A binder at this site on a bacterial galactosyldiacylglycerol synthase had to cover exposed nonpolar side chains while accommodating the charged groups around them. A phenylalanine on a loop and a methionine on a helix offered surfaces to bury, but the neighbouring lysines and glutamates could not be stripped of water without a cost.

The target sequence was: MIKLSNKETGAFIGHISEQQLQYLIDNLVEEHDADQDYWLNRTQIETFKASGADAELVNLLEMAMGEADELEILWQHQG

The starting binder was a nanobody of 124 residues: EVQLLESGGGEVQPGGSLRLSCAASGFTISNGNMSWYRQAPGKQREWVSTILYTGEIDYAESVKGRFTISRDNAKNTLYLQMSSLRAEDTAVYYCATNYYEDGNYYTGTLVFYWGQGTLVTVKP

In silico complex, binder last:
Amino acid sequence: MIKLSNKETGAFIGHISEQQLQYLIDNLVEEHDADQDYWLNRTQIETFKASGADAELVNLLEMAMGEADELEILWQHQG
Amino acid sequence: EVQLLESGGGEVQPGGSLRLSCAASGFTISNGNMSWYRQAPGKQREWVSTILYTGEIDYAESVKGRFTISRDNAKNTLYLQMSSLRAEDTAVYYCATNYYEDGNYYTGTLVFYWGQGTLVTVKP
Repeated sequence: MIKLSNKETGAFIGHISEQQLQYLIDNLVEEHDADQDYWLNRTQIETFKASGADAELVNLLEMAMGEADELEILWQHQG
Repeated sequence: EVQLLESGGGEVQPGGSLRLSCAASGFTISNGNMSWYRQAPGKQREWVSTILYTGEIDYAESVKGRFTISRDNAKNTLYLQMSSLRAEDTAVYYCATNYYEDGNYYTGTLVFYWGQGTLVTVKP
């Protein structure tokens, strides 16, 4: 089980599966450190919607971005 | 129209307890993510706790074990039970929500809303 949080604020985003994490790995550019983080913007969310990405995953990310134009997420294994 | 109305703030002694309420109208709180944030004088707003629409909960490390987030879907109300309060918990506490207006990201518009805040003062 993978926990997502907002890297800037620490706010809880949600839990995702290994398959959902692999989608992020395959489709986002890493911020490249040991913190296992990714940067997203609004355009990438819309691209995910248009390509039929997992609805649960897109919901979590869009809700976490809220009114902002960008979001930096941190992922961690939780057993 | 969406409203979040916080209440329950006040003055308490160190070690005391308070229960904050956030009454929501204009949407169903179980369809959205509900959070508490706080802002102390001269400090940045900080995340306190979130309960996801799925029911999953997490807390900031600074409040874990002392604060409990919950919701009452029948009353459409979010709560924060605070115990073992300390001077550093003094802040204005805000509830916040994100939800899709029609409950579906395919057809709904994402809505983000903050309450006006309720002041908690823990006396020195």

Residues were numbered sequentially along each chain, without an antibody numbering scheme. Initially, the binder's framework Trp47 and CDR2 residues Leu52, Glu56 and Asp58 surrounded target Phe12, while CDR3 lay along the target helix bearing Asn59, Glu62 and Met63 and reached target Glu67 in the loop beyond. All structures and all shifts in binding came from computation, and none was checked by experiment.

In trial 1, p.Leu52Met with p.Tyr106Ile reduced predicted binding. Binder Leu52 had rested against target Phe12 and Ile13, whereas binder Tyr106 had only grazed target Ala55. The variant could not be placed reliably on the target, so the cause remained unclear, and the starting design stayed the running best.

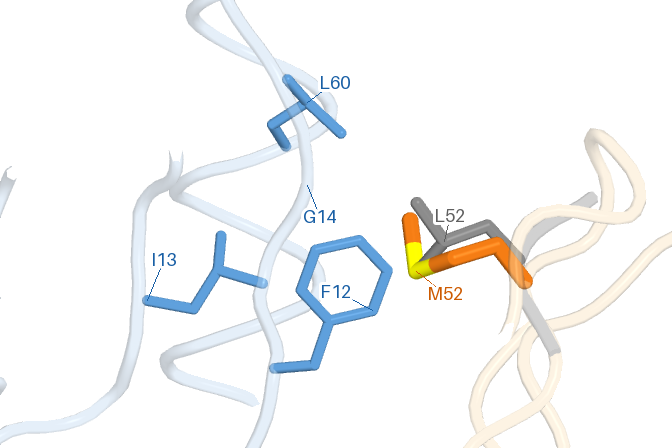
The edit p.Leu52Met beside target Phe12 and Ile13, with the old side chain gray, the new one orange and target residues blue. Each close-up shows one of several predicted models, with close polar atoms joined by dashes; the text follows the consensus of the predictions, so the two can differ.

Trial 2 paired p.Thr50Tyr with p.Asp58Phe, and predicted binding was greatly reduced. Binder Asp58 had formed a salt bridge with target Lys3 and lain against target Phe12, which binder Thr50 just brushed. No dependable model of the complex emerged, but loss of the charge pair and crowding by two new rings were both plausible causes.

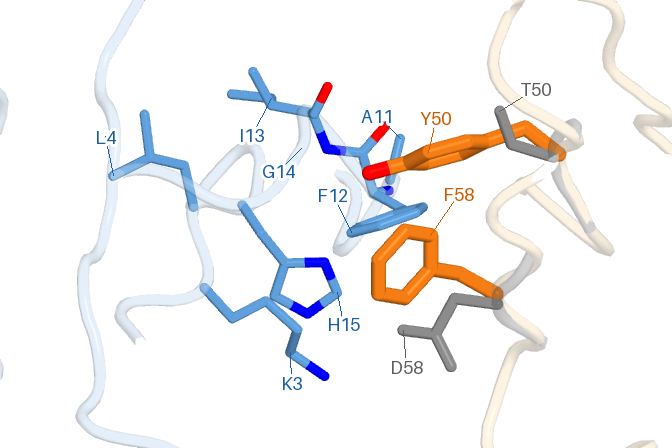
The edits p.Thr50Tyr and p.Asp58Phe, superimposed on the earlier pose, near target Lys3 and Phe12.

The edits of trial 3, p.Val111Leu and p.Phe112Asp, improved predicted binding and were carried forward. Binder Phe112 had simply leaned on target Glu67. The aspartate touched target Gly66 as well, and made hydrogen bonds with Glu67 involving the backbone of each residue, which may have outweighed the approach of two negative charges. Binder Leu111 made only glancing contact. Elsewhere, binder Asn33 met target Met63, and binder Tyr53 gained a hydrogen bond to target Asn59.

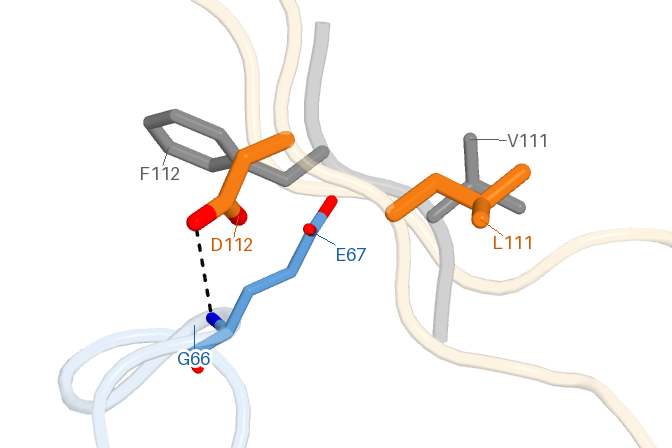
The edits p.Phe112Asp and p.Val111Leu beside target Gly66 and Glu67.

Trial 4 introduced p.Asn33Phe and p.Glu56Met, which sharply reduced predicted binding. In CDR1, the new ring extended the contacts of position 33 from target Met63 to Ile13, Leu60 and Ala64. Binder Met56 touched target Phe12 and His15 but lacked the glutamate's hydrogen bond to the histidine. More nonpolar contact apparently did not compensate for the polar groups removed.

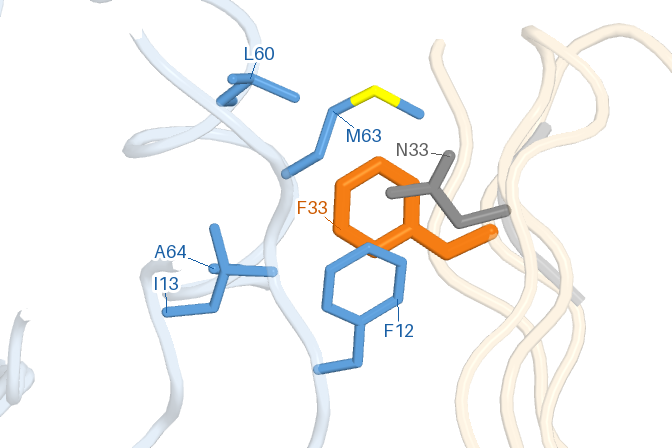
The edit p.Asn33Phe among target Ile13, Leu60, Met63 and Ala64.

With p.Asn33Ser and p.Asp112Leu in trial 5, predicted binding was greatly reduced. Serine shortened a side chain that had touched target Met63, and leucine replaced the aspartate that had been hydrogen-bonded to target Glu67. Either could have mattered, since the variant's position on the target was too uncertain to interpret.

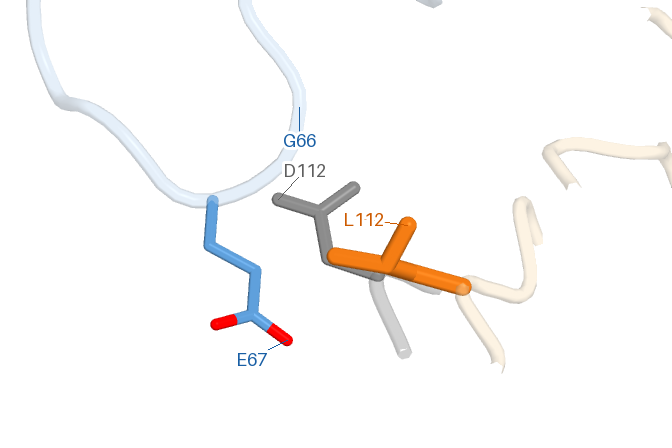
The edit p.Asp112Leu next to target Gly66 and Glu67.

In trial 6, p.Glu56Asp and p.Leu110Val greatly improved predicted binding, and both entered the running best. Each shortened a side chain by one carbon while preserving its partners: target Phe12 and His15 for binder Asp56, and target Glu62, Met63 and Gly66 for binder Val110. Smaller, less flexible side chains may have fitted more easily, but the contacts did not explain the gain. Indeed, binder Tyr53 lost its hydrogen bond to target Asn59, and binder Tyr105 left target Ala55.

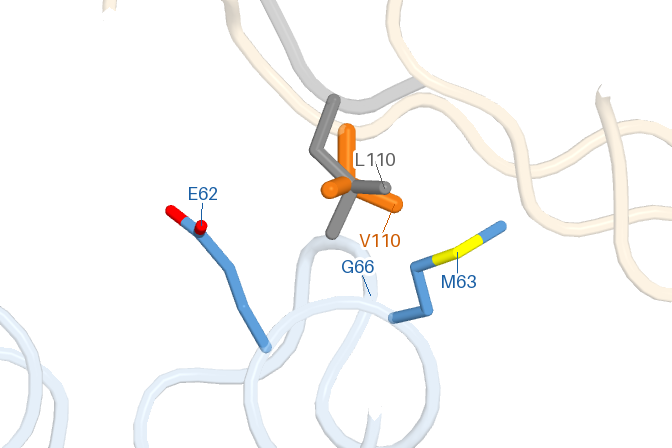
The edit p.Leu110Val with target Glu62, Met63 and Gly66.

Trial 7 combined p.Leu52Gln with p.Asp112Leu and left predicted binding much reduced. Binder Gln52 stayed on target Phe12 but exchanged packing against target Ile13 for a hydrogen bond to its backbone. Binder Leu112 still touched target Glu67, without the aspartate's hydrogen bonds. A polar group in a nonpolar setting and the reverse mismatch could each have contributed.

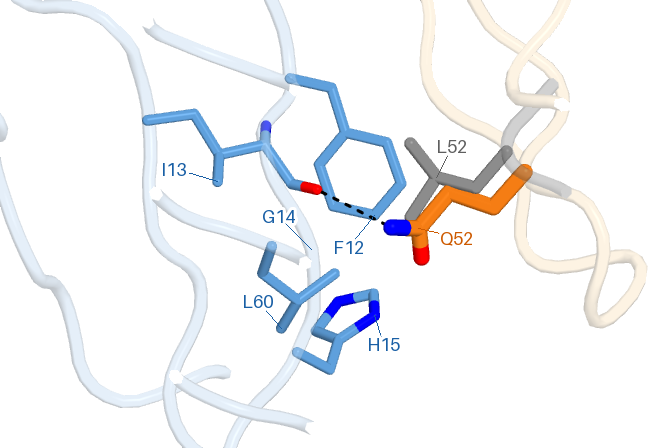
The edit p.Leu52Gln near target Phe12, Ile13 and His15.

For p.Asp58Ile with p.Asp112Asn, in trial 8, predicted binding was strongly reduced. Isoleucine could not preserve the salt bridge to target Lys3, whereas asparagine could in principle still form hydrogen bonds with target Glu67. This cast more suspicion on binder position 58, although no trustworthy structure was available to check it.

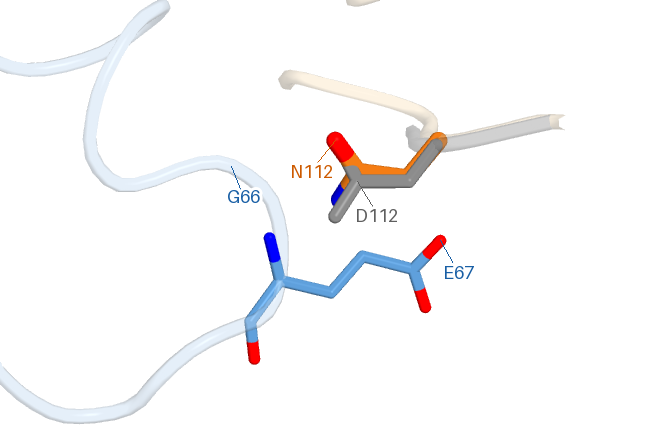
The edit p.Asp112Asn, overlaid on the earlier pose, beside target Gly66 and Glu67.

In trial 9, p.Tyr53Met and p.Asp58Ile greatly reduced predicted binding. The edits removed a ring that had lain on target Met63 and, once more, the acidic partner of target Lys3. The complex was again poorly defined, as in each earlier variant with a nonpolar residue at binder position 58.

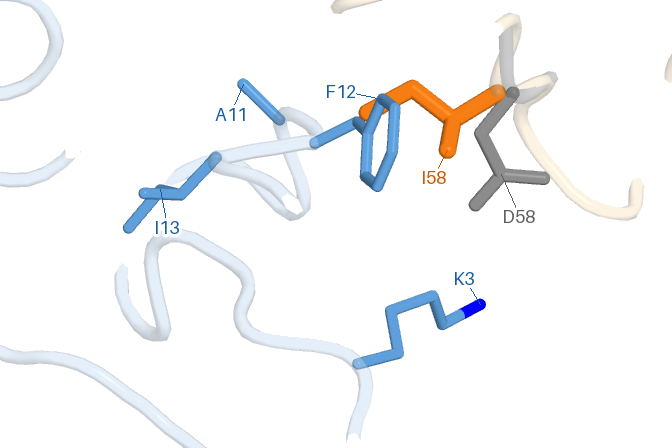
The edit p.Asp58Ile, placed on the earlier pose, near target Lys3 and Phe12.

Trial 10 brought p.Asn31Ile and p.Tyr105Phe; predicted binding was improved, and both were kept. Binder position 31 only skimmed target Met63 before and after. Without its hydroxyl, the ring at 105 lay against target Met63 as well as Asn59. Its binder neighbour Tyr106 gained a backbone hydrogen bond to target Lys49 and contact with target Ala55, while binder Tyr100 settled against target Asn59. The benefit may therefore have come from better seating of CDR3 as a whole.

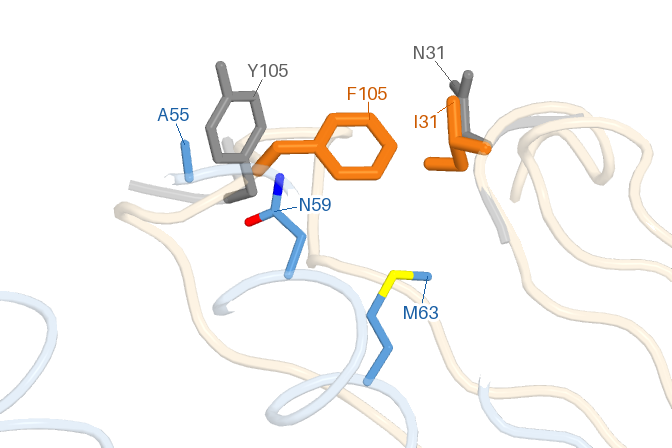
The edits p.Tyr105Phe and p.Asn31Ile with target Ala55, Asn59 and Met63.

The pair in trial 11, p.Gly32Met and p.Val110Ile, reduced predicted binding by a wide margin. Binder Ile110 kept the valine's partners, and binder Met32 found no stable one. Despite some new contacts elsewhere, binder Asn33 and Tyr53 came away from target Met63, and binder Leu52 from target Ile13. Added bulk at either position may have displaced CDR1 and CDR2.

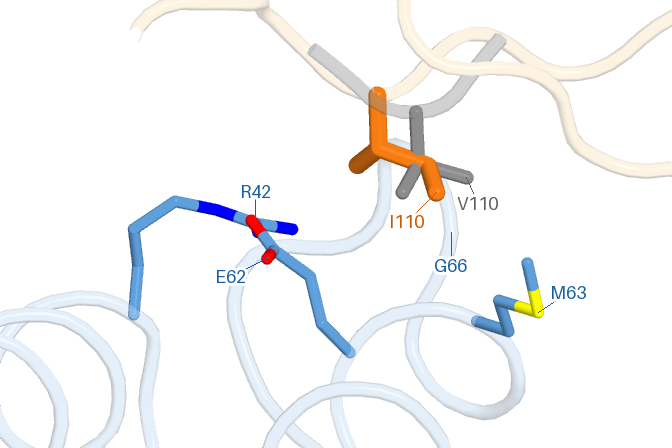
The edit p.Val110Ile beside target Glu62, Met63 and Gly66.

In trial 12, p.Gly32Glu with p.Tyr100Met greatly reduced predicted binding. Binder Tyr100 had hydrogen-bonded to target Asn59 and Glu62 and packed against both and Met63, whereas methionine scarcely reached this helix. Binder Glu32 made little contact, yet binder Asn33, Leu52 and Tyr53 lost the same packing as in trial 11. That repetition suggested that a side chain at position 32 disturbed its neighbours.

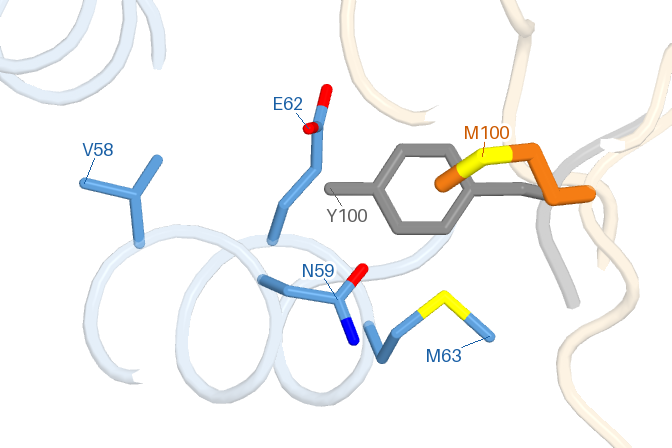
The edit p.Tyr100Met facing target Asn59, Glu62 and Met63.

Trial 13 tested p.Tyr100Gly and p.Asp112Pro, and predicted binding was severely reduced. Glycine left only a faint touch on target Met63. Proline, which has no backbone NH to donate, stayed against target Glu67 but formed no hydrogen bonds with it. Binder Tyr106 also lost hydrogen bonds to target Lys49 and Asn59, so CDR3 appeared to loosen at several points.

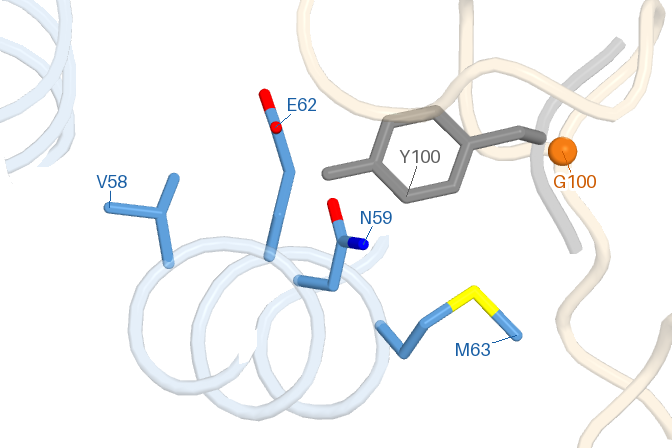
The edit p.Tyr100Gly alongside target Asn59, Glu62 and Met63.

After p.Asp58Met and p.Asp112Glu in trial 14, predicted binding was greatly reduced. Methionine offered no charge to target Lys3, and glutamate lengthened the acid facing target Glu67. The new contacts could not be modelled with confidence, but the result matched the other losses of charge at binder position 58.

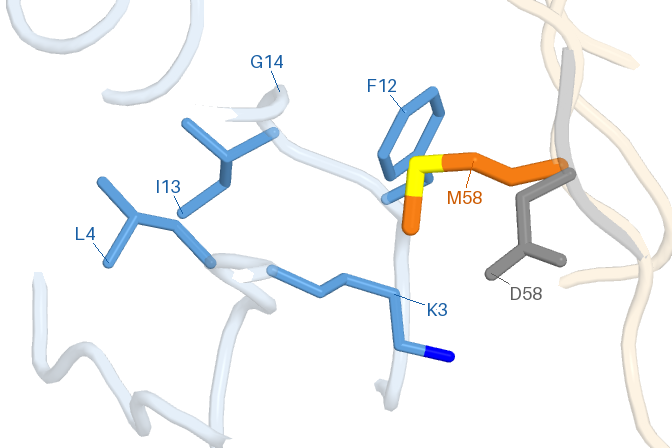
The edit p.Asp58Met, superimposed on the earlier pose, near target Lys3 and Phe12.

In trial 15, p.Ile57Asp and p.Leu111Gly reduced predicted binding. Both binder positions remained at the fringe, with 57 brushing target Phe12 and 111 brushing target Glu67. The contacts offered no explanation, although an effect on the binder's own loop conformations was possible.

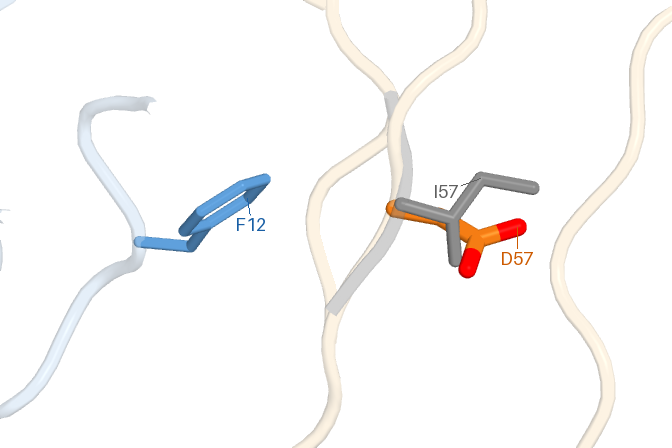
The edit p.Ile57Asp beside target Phe12.

Trial 16, with p.Asp58Glu and p.Asp112Thr, left predicted binding essentially unchanged, and the running best was retained. Binder Glu58 lost the salt bridge but lay against target Lys3 and Phe12 and hydrogen-bonded to target His15. Binder Thr112 kept a backbone hydrogen bond to target Glu67, while binder Asn98 gained packing and a hydrogen bond with target Met63. Neither aspartate seemed indispensable when other polar interactions were available.

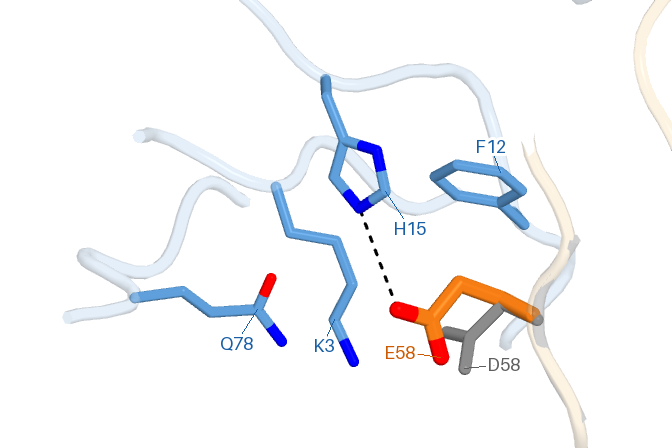
The edit p.Asp58Glu among target Lys3, Phe12 and His15.

With p.Tyr53Leu and p.Asn98Trp, trial 17 gave reduced predicted binding. Leucine hardly reached target Met63, on which the tyrosine had rested, and tryptophan added no firm contact despite its size. Binder Phe105 also left target Met63, and binder Tyr106 lost its hydrogen bonds to target Lys49, suggesting a disturbance beyond the edited positions.

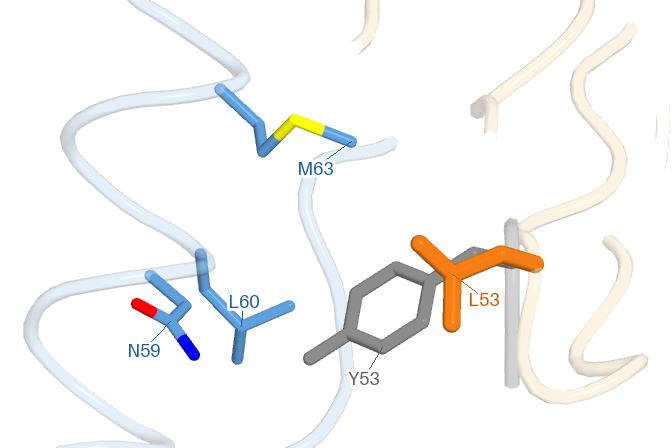
The edit p.Tyr53Leu near target Asn59, Leu60 and Met63.

In trial 18, p.Asn33Tyr and p.Tyr106Phe reduced predicted binding. Binder Tyr33 added packing against target Ile13 and Leu60 and hydrogen bonds to their backbones. Binder Phe106 retained its packing and its own backbone hydrogen bonds but lost the bond to the backbone of target Lys49, presumably made by the hydroxyl. That loss, or the cost of accommodating a ring at position 33, may have outweighed the additions.

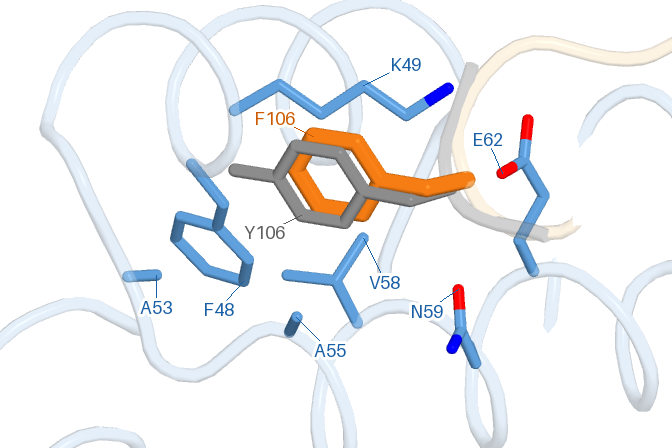
The edit p.Tyr106Phe with target Lys49, Ala55, Val58 and Asn59.

The best design overall was that of trial 10, carrying p.Asn31Ile, p.Glu56Asp, p.Tyr105Phe, p.Leu110Val, p.Val111Leu and p.Phe112Asp. Its predicted binding was greatly improved over the start, and its interface was modelled with confidence.

Its sequence was: EVQLLESGGGEVQPGGSLRLSCAASGFTISIGNMSWYRQAPGKQREWVSTILYTGDIDYAESVKGRFTISRDNAKNTLYLQMSSLRAEDTAVYYCATNYYEDGNFYTGTVLDYWGQGTLVTVKP

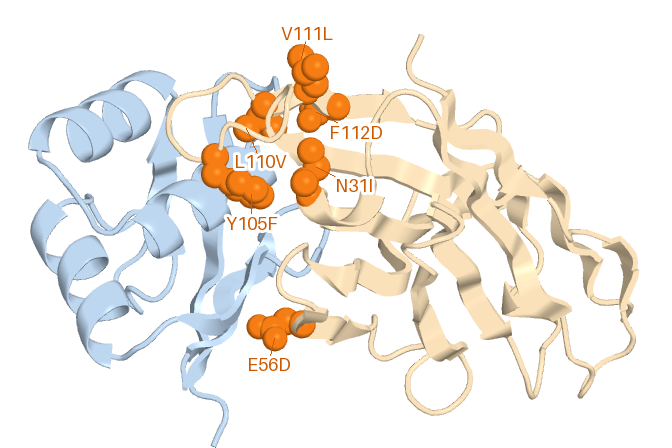
The whole final complex, with the target pale blue, the binder pale orange and side chains differing from the start as orange spheres.

The predictions favored a binder that covered both nonpolar patches and bordered them with polar contacts, although the pairing of edits made every single-position preference an inference. Around target Phe12, this meant nonpolar packing from binder Trp47 and Leu52, a short acid at 56, and an acid at 58 facing target Lys3. Along the target helices, it meant binder tyrosines at 100 and 106 for both packing and hydrogen bonding, rings at 53 and 105 against target Met63, and a compact valine at 110. Beside target Glu67, binder position 112 was best served by a small polar residue, aspartate or threonine, that maintained backbone hydrogen bonding.

The predictions disfavored variants with a nonpolar residue at binder position 58, leucine or proline at 112, a bulky replacement for Gly32, or any of the substitutes tried for Asn33, Leu52 and Tyr100. Larger side chains offered no dependable advantage even when they touched more of the target, and the largest predicted gain came from shortening two that already had suitable partners.